Side-chain substitutions in a nanobody designed against an EthD domain-containing protein

The starting design is a 121-residue nanobody (VHH), modelled against helices and an adjoining loop of an EthD domain-containing protein from Pseudomonadota. All structures and outcomes described here are computed predictions, untested by experiment.

Target sequence: MPAAIFVVRATVPDPAQRDAFDRWYRDVHLPDAIKSFGARKAWRVWSLTDPAVHQAMYQFDDTAAMERAVDGEEMKRLIADFNRDWPEVTRTRESFALAQIVGE

Starting design: QWQLVESGGGLVQAGGSLRLSCTASGFTVSKYRNAWYRQTAGNEREWVAFIIRRDIAFYAKSVKGRFTISRDNAKNTVYLQMNSLKPEDTAVYYCATTKAGEGNSGAKRYWGQGTPVTVSS

Predicted complex (target, then binder):
């Protein structure tokens, strides 16, 4: 089965809160999420064209592993924690099958 | 009924300190994000600090290093310790608690009535 990538895109509307959001994601949320999902790899980016937009990506060994994580109890907890800590931040989520990587 | 009541504001000389308190009723402060905002006349409320689960705190650039947000869960109270106060810190300070919308979407913010702080030169 192909590797899978789960993507969470967040919009942080208040510019004054973006540095705090960045530090929280770095120090608290991404470490918690990668362990809680059992993901192979995680990385995050800020959009270069919309400074409000942040995106986190989680790579899983296959789509079954991703579905268990995303549909599981830890996902519900992570959503609840996010909603409590960042109620003004909206998110969209999308799941991808990894088609190709070229390079390192 | 969720209520927030601020206290501790007043007049202080530049370089001085104040501690603001925000006592909550109708809910438990530790379950939600608690924040301080401030407002000068004719302007939007400006975010100052917030505290989230596990008492992790975040600060606006203009106050970082001078202000400390904390809470005492036994007293159901959120604090803002303000040190090295500047005339620019003069504002009405508001405590806020935010509840995420159920199942989705939208947050509701609950505000106190505010406590005025004046920092003289």
């Amino acid at each position: 089965m192909p590797a899978a990538i789960f993507v969470v895109r967040a919009t942080v509307p208040d510019p004054a809160q973006r540095d705090a959001f960045d530090r929280w994601y770095r120090d608290v949320h991404l470490p918690d999420a990668i362990k809680s999902f059992g993901a192979r790899k995680a990385w995050r980016v800020w959009s270069l064209t919309d400074p409000a937009v942040h995106q986190a990506m989680y790579q899983f060994d296959d789509t079954a592993a991703m579905e268990r994580a995303v549909d599981g109890e830890e996902m519900k907890r992570l959503i609840a924690d996010f909603n409590r800590d960042w109620p003004e931040v909206t998110r969209t989520r999308e799941s991808f099958a990894l088609a190709q990587i070229v390079g390192e | 009924q969720w209520q927030l009541v601020e206290s501790g504001g007043g007049l202080v000389q530049a370089g001085g300190s104040l501690r603001l308190s925000c006592t909550a009723s109708g809910f438990t402060v530790s379950k939600y994000r608690n924040a301080w905002y401030r407002q000068t006349a004719g302007n939007e409320r400006e975010w100052v600090a917030f505290i989230i689960r596990r008492d992790i705190a975040f600060y606006a650039k203009s106050v970082k290093g001078r202000f400390t947000i904390s809470r005492d869960n036994a007293k159901n109270t959120v604090y803002l310790q303000m040190n090295s106060l500047k005339p620019e810190d003069t504002a009405v300070y508001y405590c806020a608690t935010t509840k995420a919308g159920e199942g989705n979407s939208g947050a509701k913010r609950y505000w106190g009535q505010g406590t005025p702080v004046t920092v003289s030169s």

Numbering is sequential along each chain and follows no antibody scheme. The binder's W47, F50 and F58 cover target residues A16, Q17, A20, R23, W24 and W86. Its R53 forms salt bridges with the target's D32, D81 and D85, while its R33 and R109 pair with target E88. CDR3 rests against target N83 and P87.

1. The substitution K31->D reverses a CDR1 charge that only grazes target R84. Predicted binding holds steady, and the starting design is retained. The aspartate is just as marginal a contact, which may explain why the charge matters little.

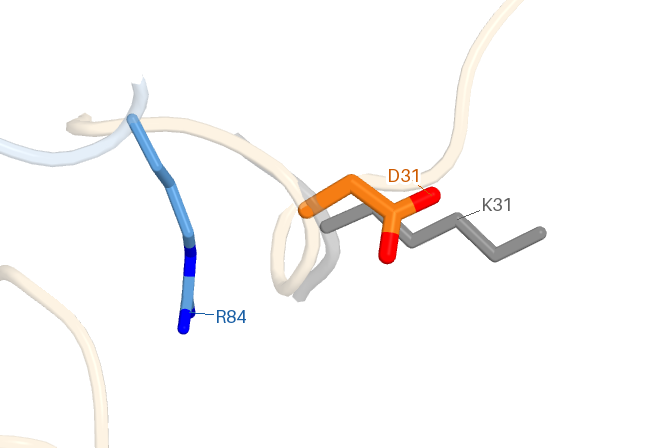
K31->D beside target R84, with the old side chain in gray, the new one in orange and target residues in blue. In every panel, a dashed line is a polar contact in that particular model; some don't hold up in repeat predictions, and the text doesn't count them.

2. K31->D is now combined with R109->K, at a CDR3 position salt-bridged to target E88. Compared with the starting design, this binder shows a gain in predicted affinity, and both substitutions are carried forward. Lysine keeps the bridge, and binder R53 gains a backbone hydrogen bond to target D85. Since K31->D alone is neutral, the benefit probably comes from R109->K or from the pairing.

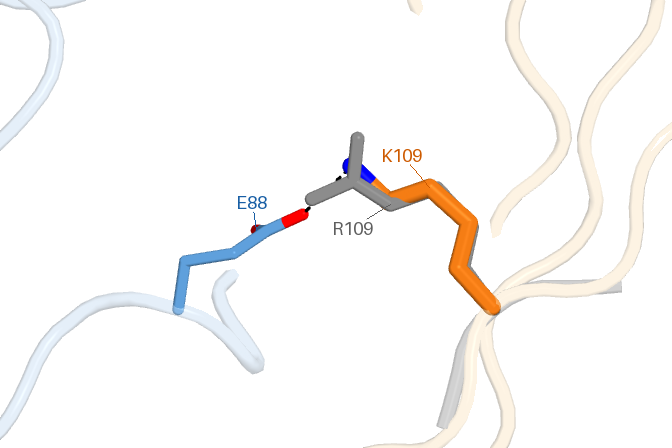
R109->K beside target E88.

3. I52->K replaces a CDR2 residue lying against target D85, and K109->N removes a charged partner of target E88. The computed verdict is strongly unfavorable, and both are discarded. The binder can no longer be placed reliably. A charge crowded into the interface or the lost salt bridge could each be responsible.

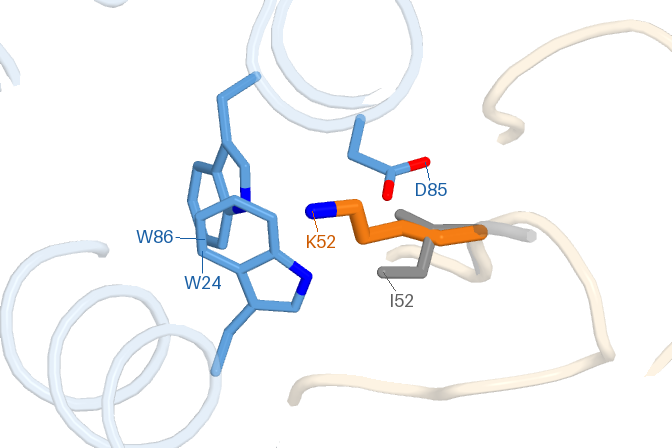
I52->K, with the variant laid onto the earlier pose, near target W24, D85 and W86.

4. T98->R lengthens a CDR3 side chain that rests on target P87. In this variant, modelled binding is far weaker than in the best design so far, and threonine stays. No dependable binding mode emerges. Although target E88 is nearby, the site may lack room for a long cationic residue.

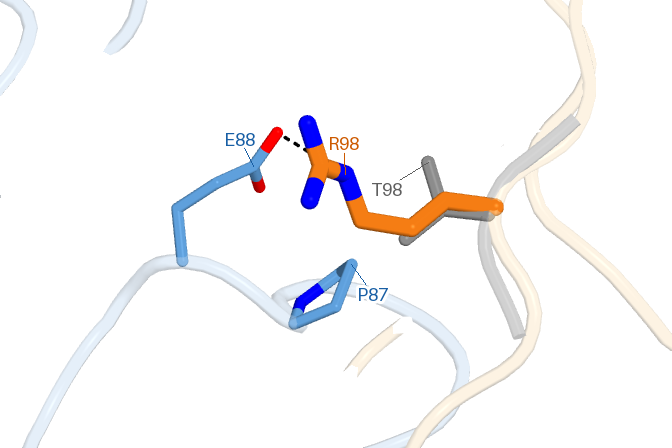
T98->R beside target P87 and E88.

5. R33->K alters a CDR1 residue that contacts target P87 and pairs with E88. The takeaway is that predicted binding improves, and the substitution is kept. Lysine preserves both contacts and adds a hydrogen bond to target Q17. Binder T98 now hydrogen-bonds to target E88, and binder F50 reaches target A20. The smaller charged group plausibly lets its neighbors settle closer.

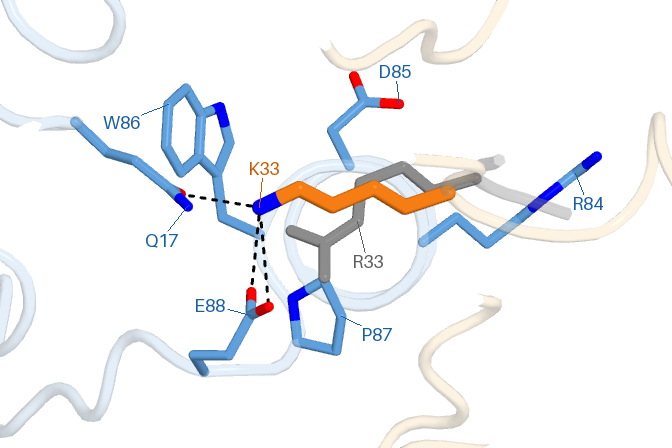
R33->K among target Q17 and R84 through E88.

6. D31->Q replaces an aspartate that by now has a salt bridge and a backbone hydrogen bond to target R84. Alongside it, F50->Y adds a hydroxyl to the CDR2 ring contacting target Q17, A20 and W86. Relative to the best design so far, the binder shows a large loss of predicted affinity, and neither is kept. Its placement becomes uncertain, perhaps through burial of the hydroxyl or loss of the ion pair.

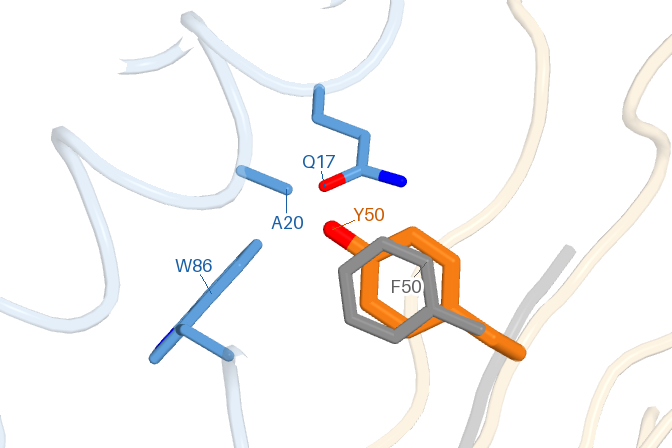
F50->Y beside target Q17, A20 and W86.

7. N104->Q extends a CDR3 amide that brushes target T90 and R91. The computed effect is neutral, and asparagine remains. Glutamine finds no lasting contact, so little appears to be gained or lost.

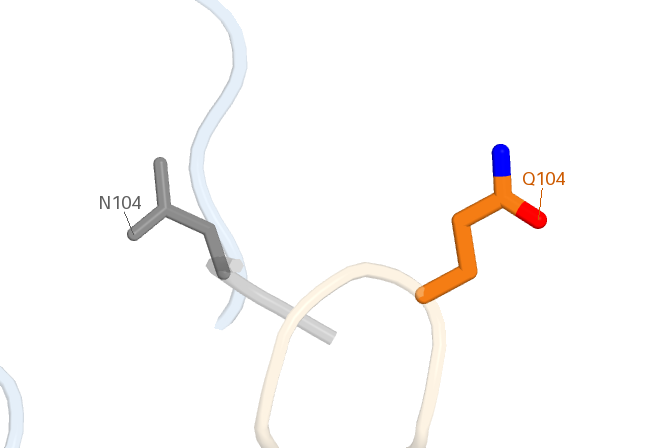
N104->Q, with the old binder laid onto the new pose and no target residue close enough to draw.

8. F50->Y, at the ring against target Q17, A20 and W86, is paired with N104->S, near target T90 and R91. In this variant, binding is expected to be far weaker, and both are dropped. There is again no reliable pose. Tyrosine is common to two severe losses, suggesting that its hydroxyl is poorly accommodated, although it is never tested alone.

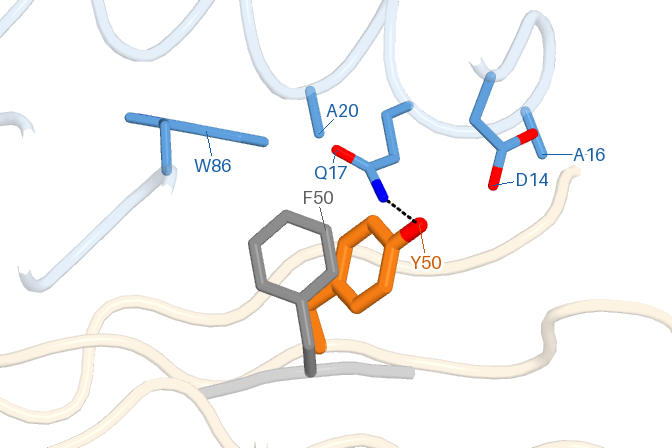
F50->Y among target D14, A16, Q17, A20 and W86.

9. K33->G removes the side chain engaging target Q17, P87 and E88, while A100->P constrains CDR3 where it meets target N83 and P87. Predicted binding deteriorates sharply, and the pair is rejected. The complex is too uncertain to assign contacts. Loss of the lysine's interactions and distortion of the loop are both plausible causes.

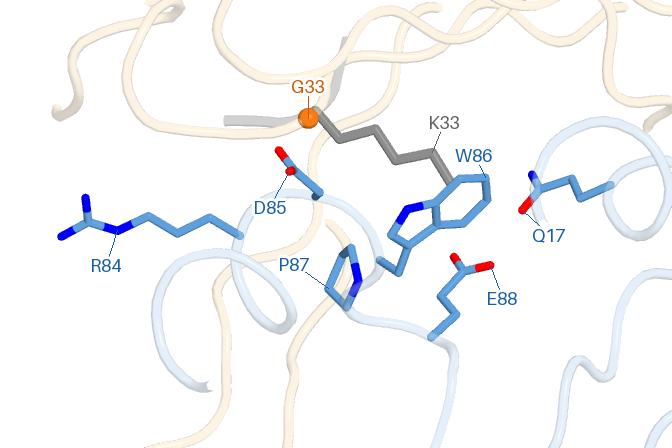
K33->G among target Q17 and R84 through E88.

10. G101->L adds a hydrophobic side chain at a CDR3 position with no persistent target contact. Compared with the best design so far, predicted affinity rises, and leucine is carried forward. It makes no stable contact either, but binder N104 gains a hydrogen bond to the backbone of target R91. The benefit may therefore be indirect, through a less flexible loop.

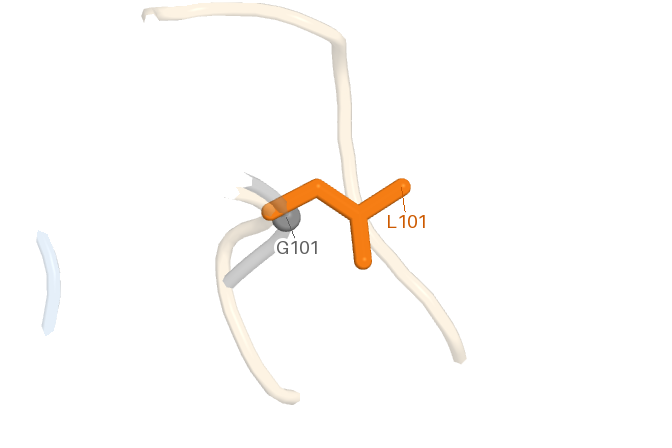
G101->L, with no target residue close enough to draw.

11. D31->Y changes a residue now only skimming target R84. R53->K changes the CDR2 arginine that lies against R84 and bridges target D81 and D85. The prediction is strongly unfavorable, and neither is adopted. No trustworthy pose remains. Lysine may be unable to span two carboxylates as arginine does, but the bulky tyrosine could also contribute.

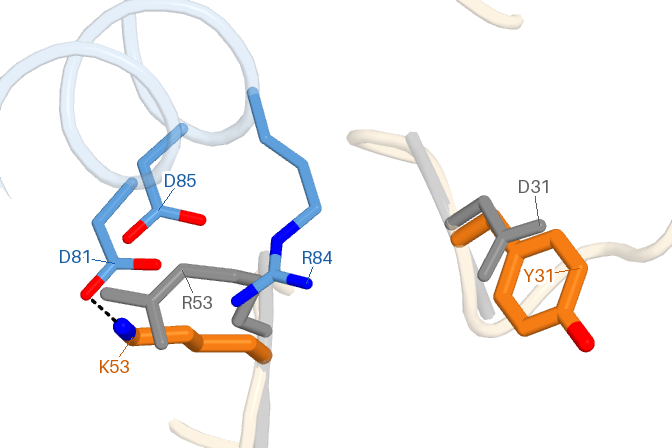
R53->K and D31->Y near target D81, R84 and D85.

12. S105->T adds a methyl group to a CDR3 residue that does not consistently touch the target. Modelled binding is about as strong as in the best design so far, which stands. Threonine likewise stays clear, consistent with a position outside the interface.

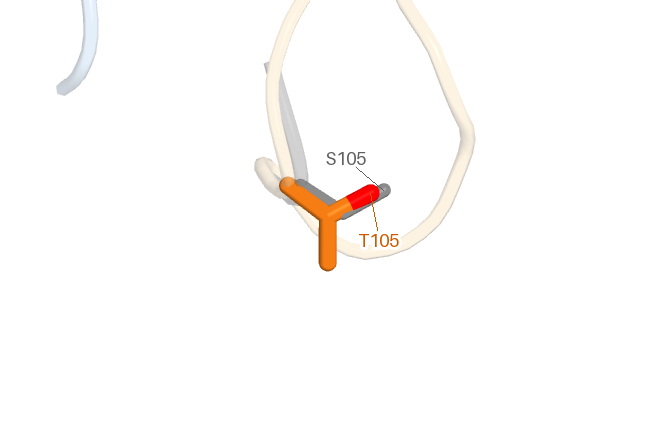
S105->T, with no target residue near enough to show.

13. K33->M removes the charge from the residue contacting target Q17, P87 and E88, and K109->R restores arginine at the other partner of E88. Predicted binding deteriorates, so both lysines stay. Arginine keeps its bridge, whereas methionine lies against target D85 and forms a backbone-to-backbone hydrogen bond with R84. Binder N104 also loses its bond to target R91. The missing salt bridge at position 33 is a likely cause, though trial 2 suggests that arginine at 109 may cost something too.

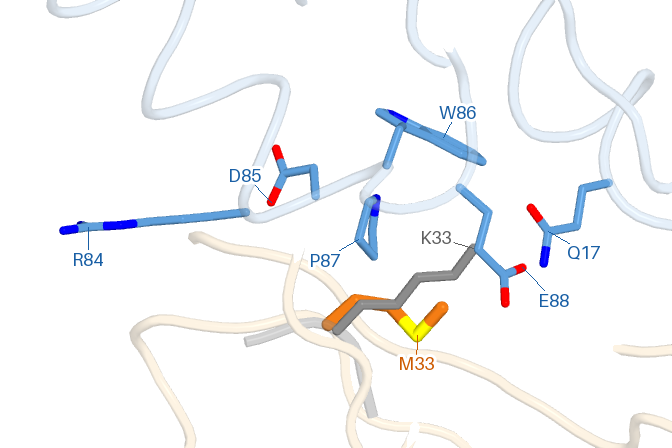
K33->M among target Q17 and R84 through E88.

14. I52->Y puts an aromatic ring where isoleucine contacts target W24 and D85. Against the best design so far, the binder shows a large loss of computed affinity, and isoleucine is retained. The variant has no well-defined placement. Together with trial 3, this suggests a snug site that suits a compact, nonpolar residue.

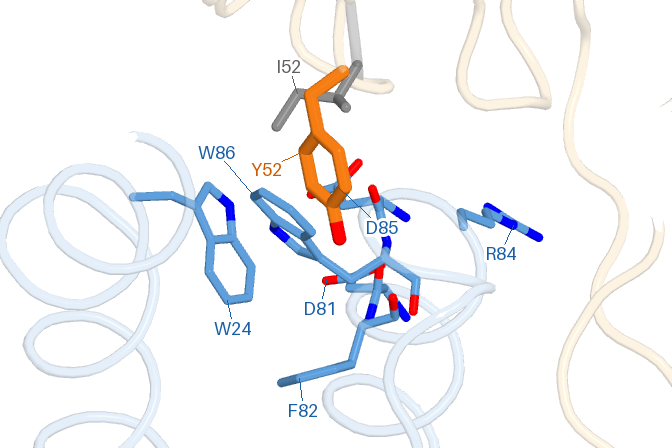
I52->Y, with the variant laid onto the earlier pose, near target W24, D81, F82, R84, D85 and W86.

15. R53->Y replaces the partner of target D81 and D85, and T98->K replaces the threonine touching target P87 and hydrogen-bonded to E88. The predicted effect is strongly unfavorable, and both are discarded. Tyrosine keeps contact with target R84 and the backbone hydrogen bond to D85, but forms no salt bridges. The new lysine pairs with target E88. Binder K33 gains a bond to the backbone of target D85 but loses its Q17 bond and its packing against P87 and E88. The new interactions apparently cannot repay these losses.

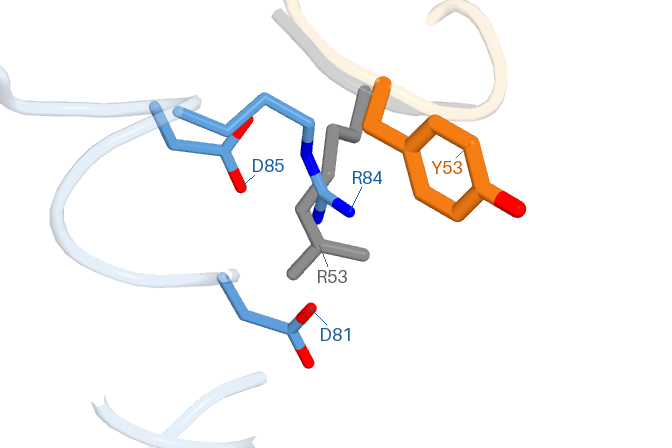
R53->Y beside target D81, R84 and D85.

16. T98->I removes the hydroxyl beside target P87 and E88. N104->G removes a side chain that contacts target T90 and bonds to the backbone of R91. In this variant, predicted binding is stronger than in the best design so far, and both are kept. Isoleucine rests on target P87, and glycine only grazes T90. Binder S30 gains a backbone hydrogen bond to target R84, and binder K33 trades its bond with target Q17 for one with the D85 backbone. Binder F50 loses target A20, and binder K109 loses its salt bridge. The interface seems to shift toward target R84 and D85, but neither substitution can be credited alone.

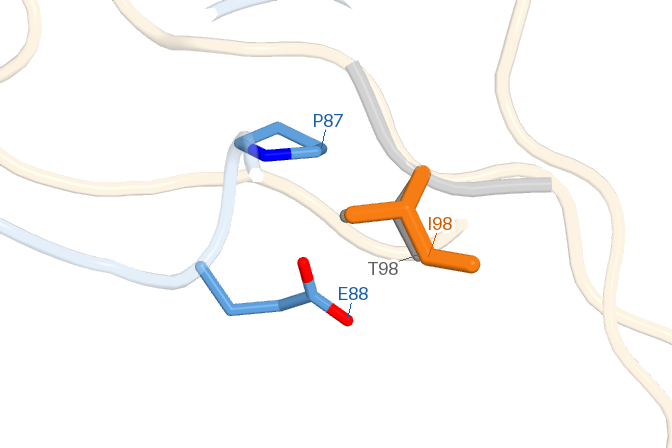
T98->I beside target P87 and E88.

The best design overall carries K31->D, R33->K, T98->I, G101->L, N104->G and R109->K, and is predicted to bind far better than the starting design, with a confidently modelled interface.

Final design: QWQLVESGGGLVQAGGSLRLSCTASGFTVSDYKNAWYRQTAGNEREWVAFIIRRDIAFYAKSVKGRFTISRDNAKNTVYLQMNSLKPEDTAVYYCATIKALEGGSGAKKYWGQGTPVTVSS

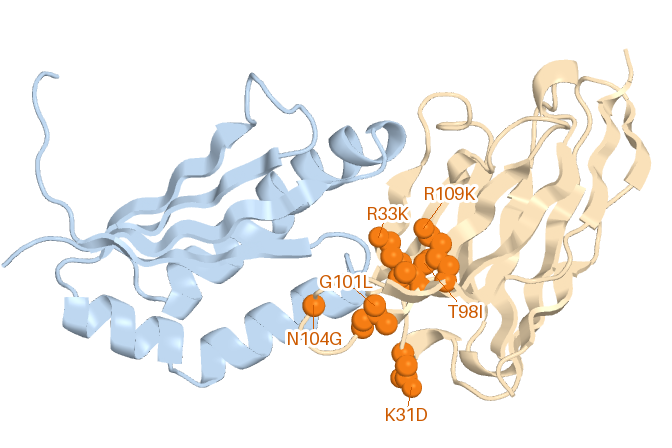
The final complex, with the target in pale blue, the binder in pale orange and side chains that differ from the start as orange spheres.

The predictions favor a binder that meets the target's acidic residues with particular cations: arginine at 53 for target D81 and D85, and lysine at 33 for target E88. They also favor compact, uncharged binder residues alongside these, with I52 against target D85 and I98, A100 and A107 around target P87. The binder's aromatic W47, F50 and F58 cover the target helix from A16 to W24. At the periphery, leucine is preferred to glycine at binder position 101, and lysine probably to arginine at 109. The predictions disfavor tyrosine at 52 and arginine at 98. On the less direct evidence of paired substitutions, they also discourage lysine at either position, a hydroxyl on F50, an uncharged residue at 33 and replacement of R53.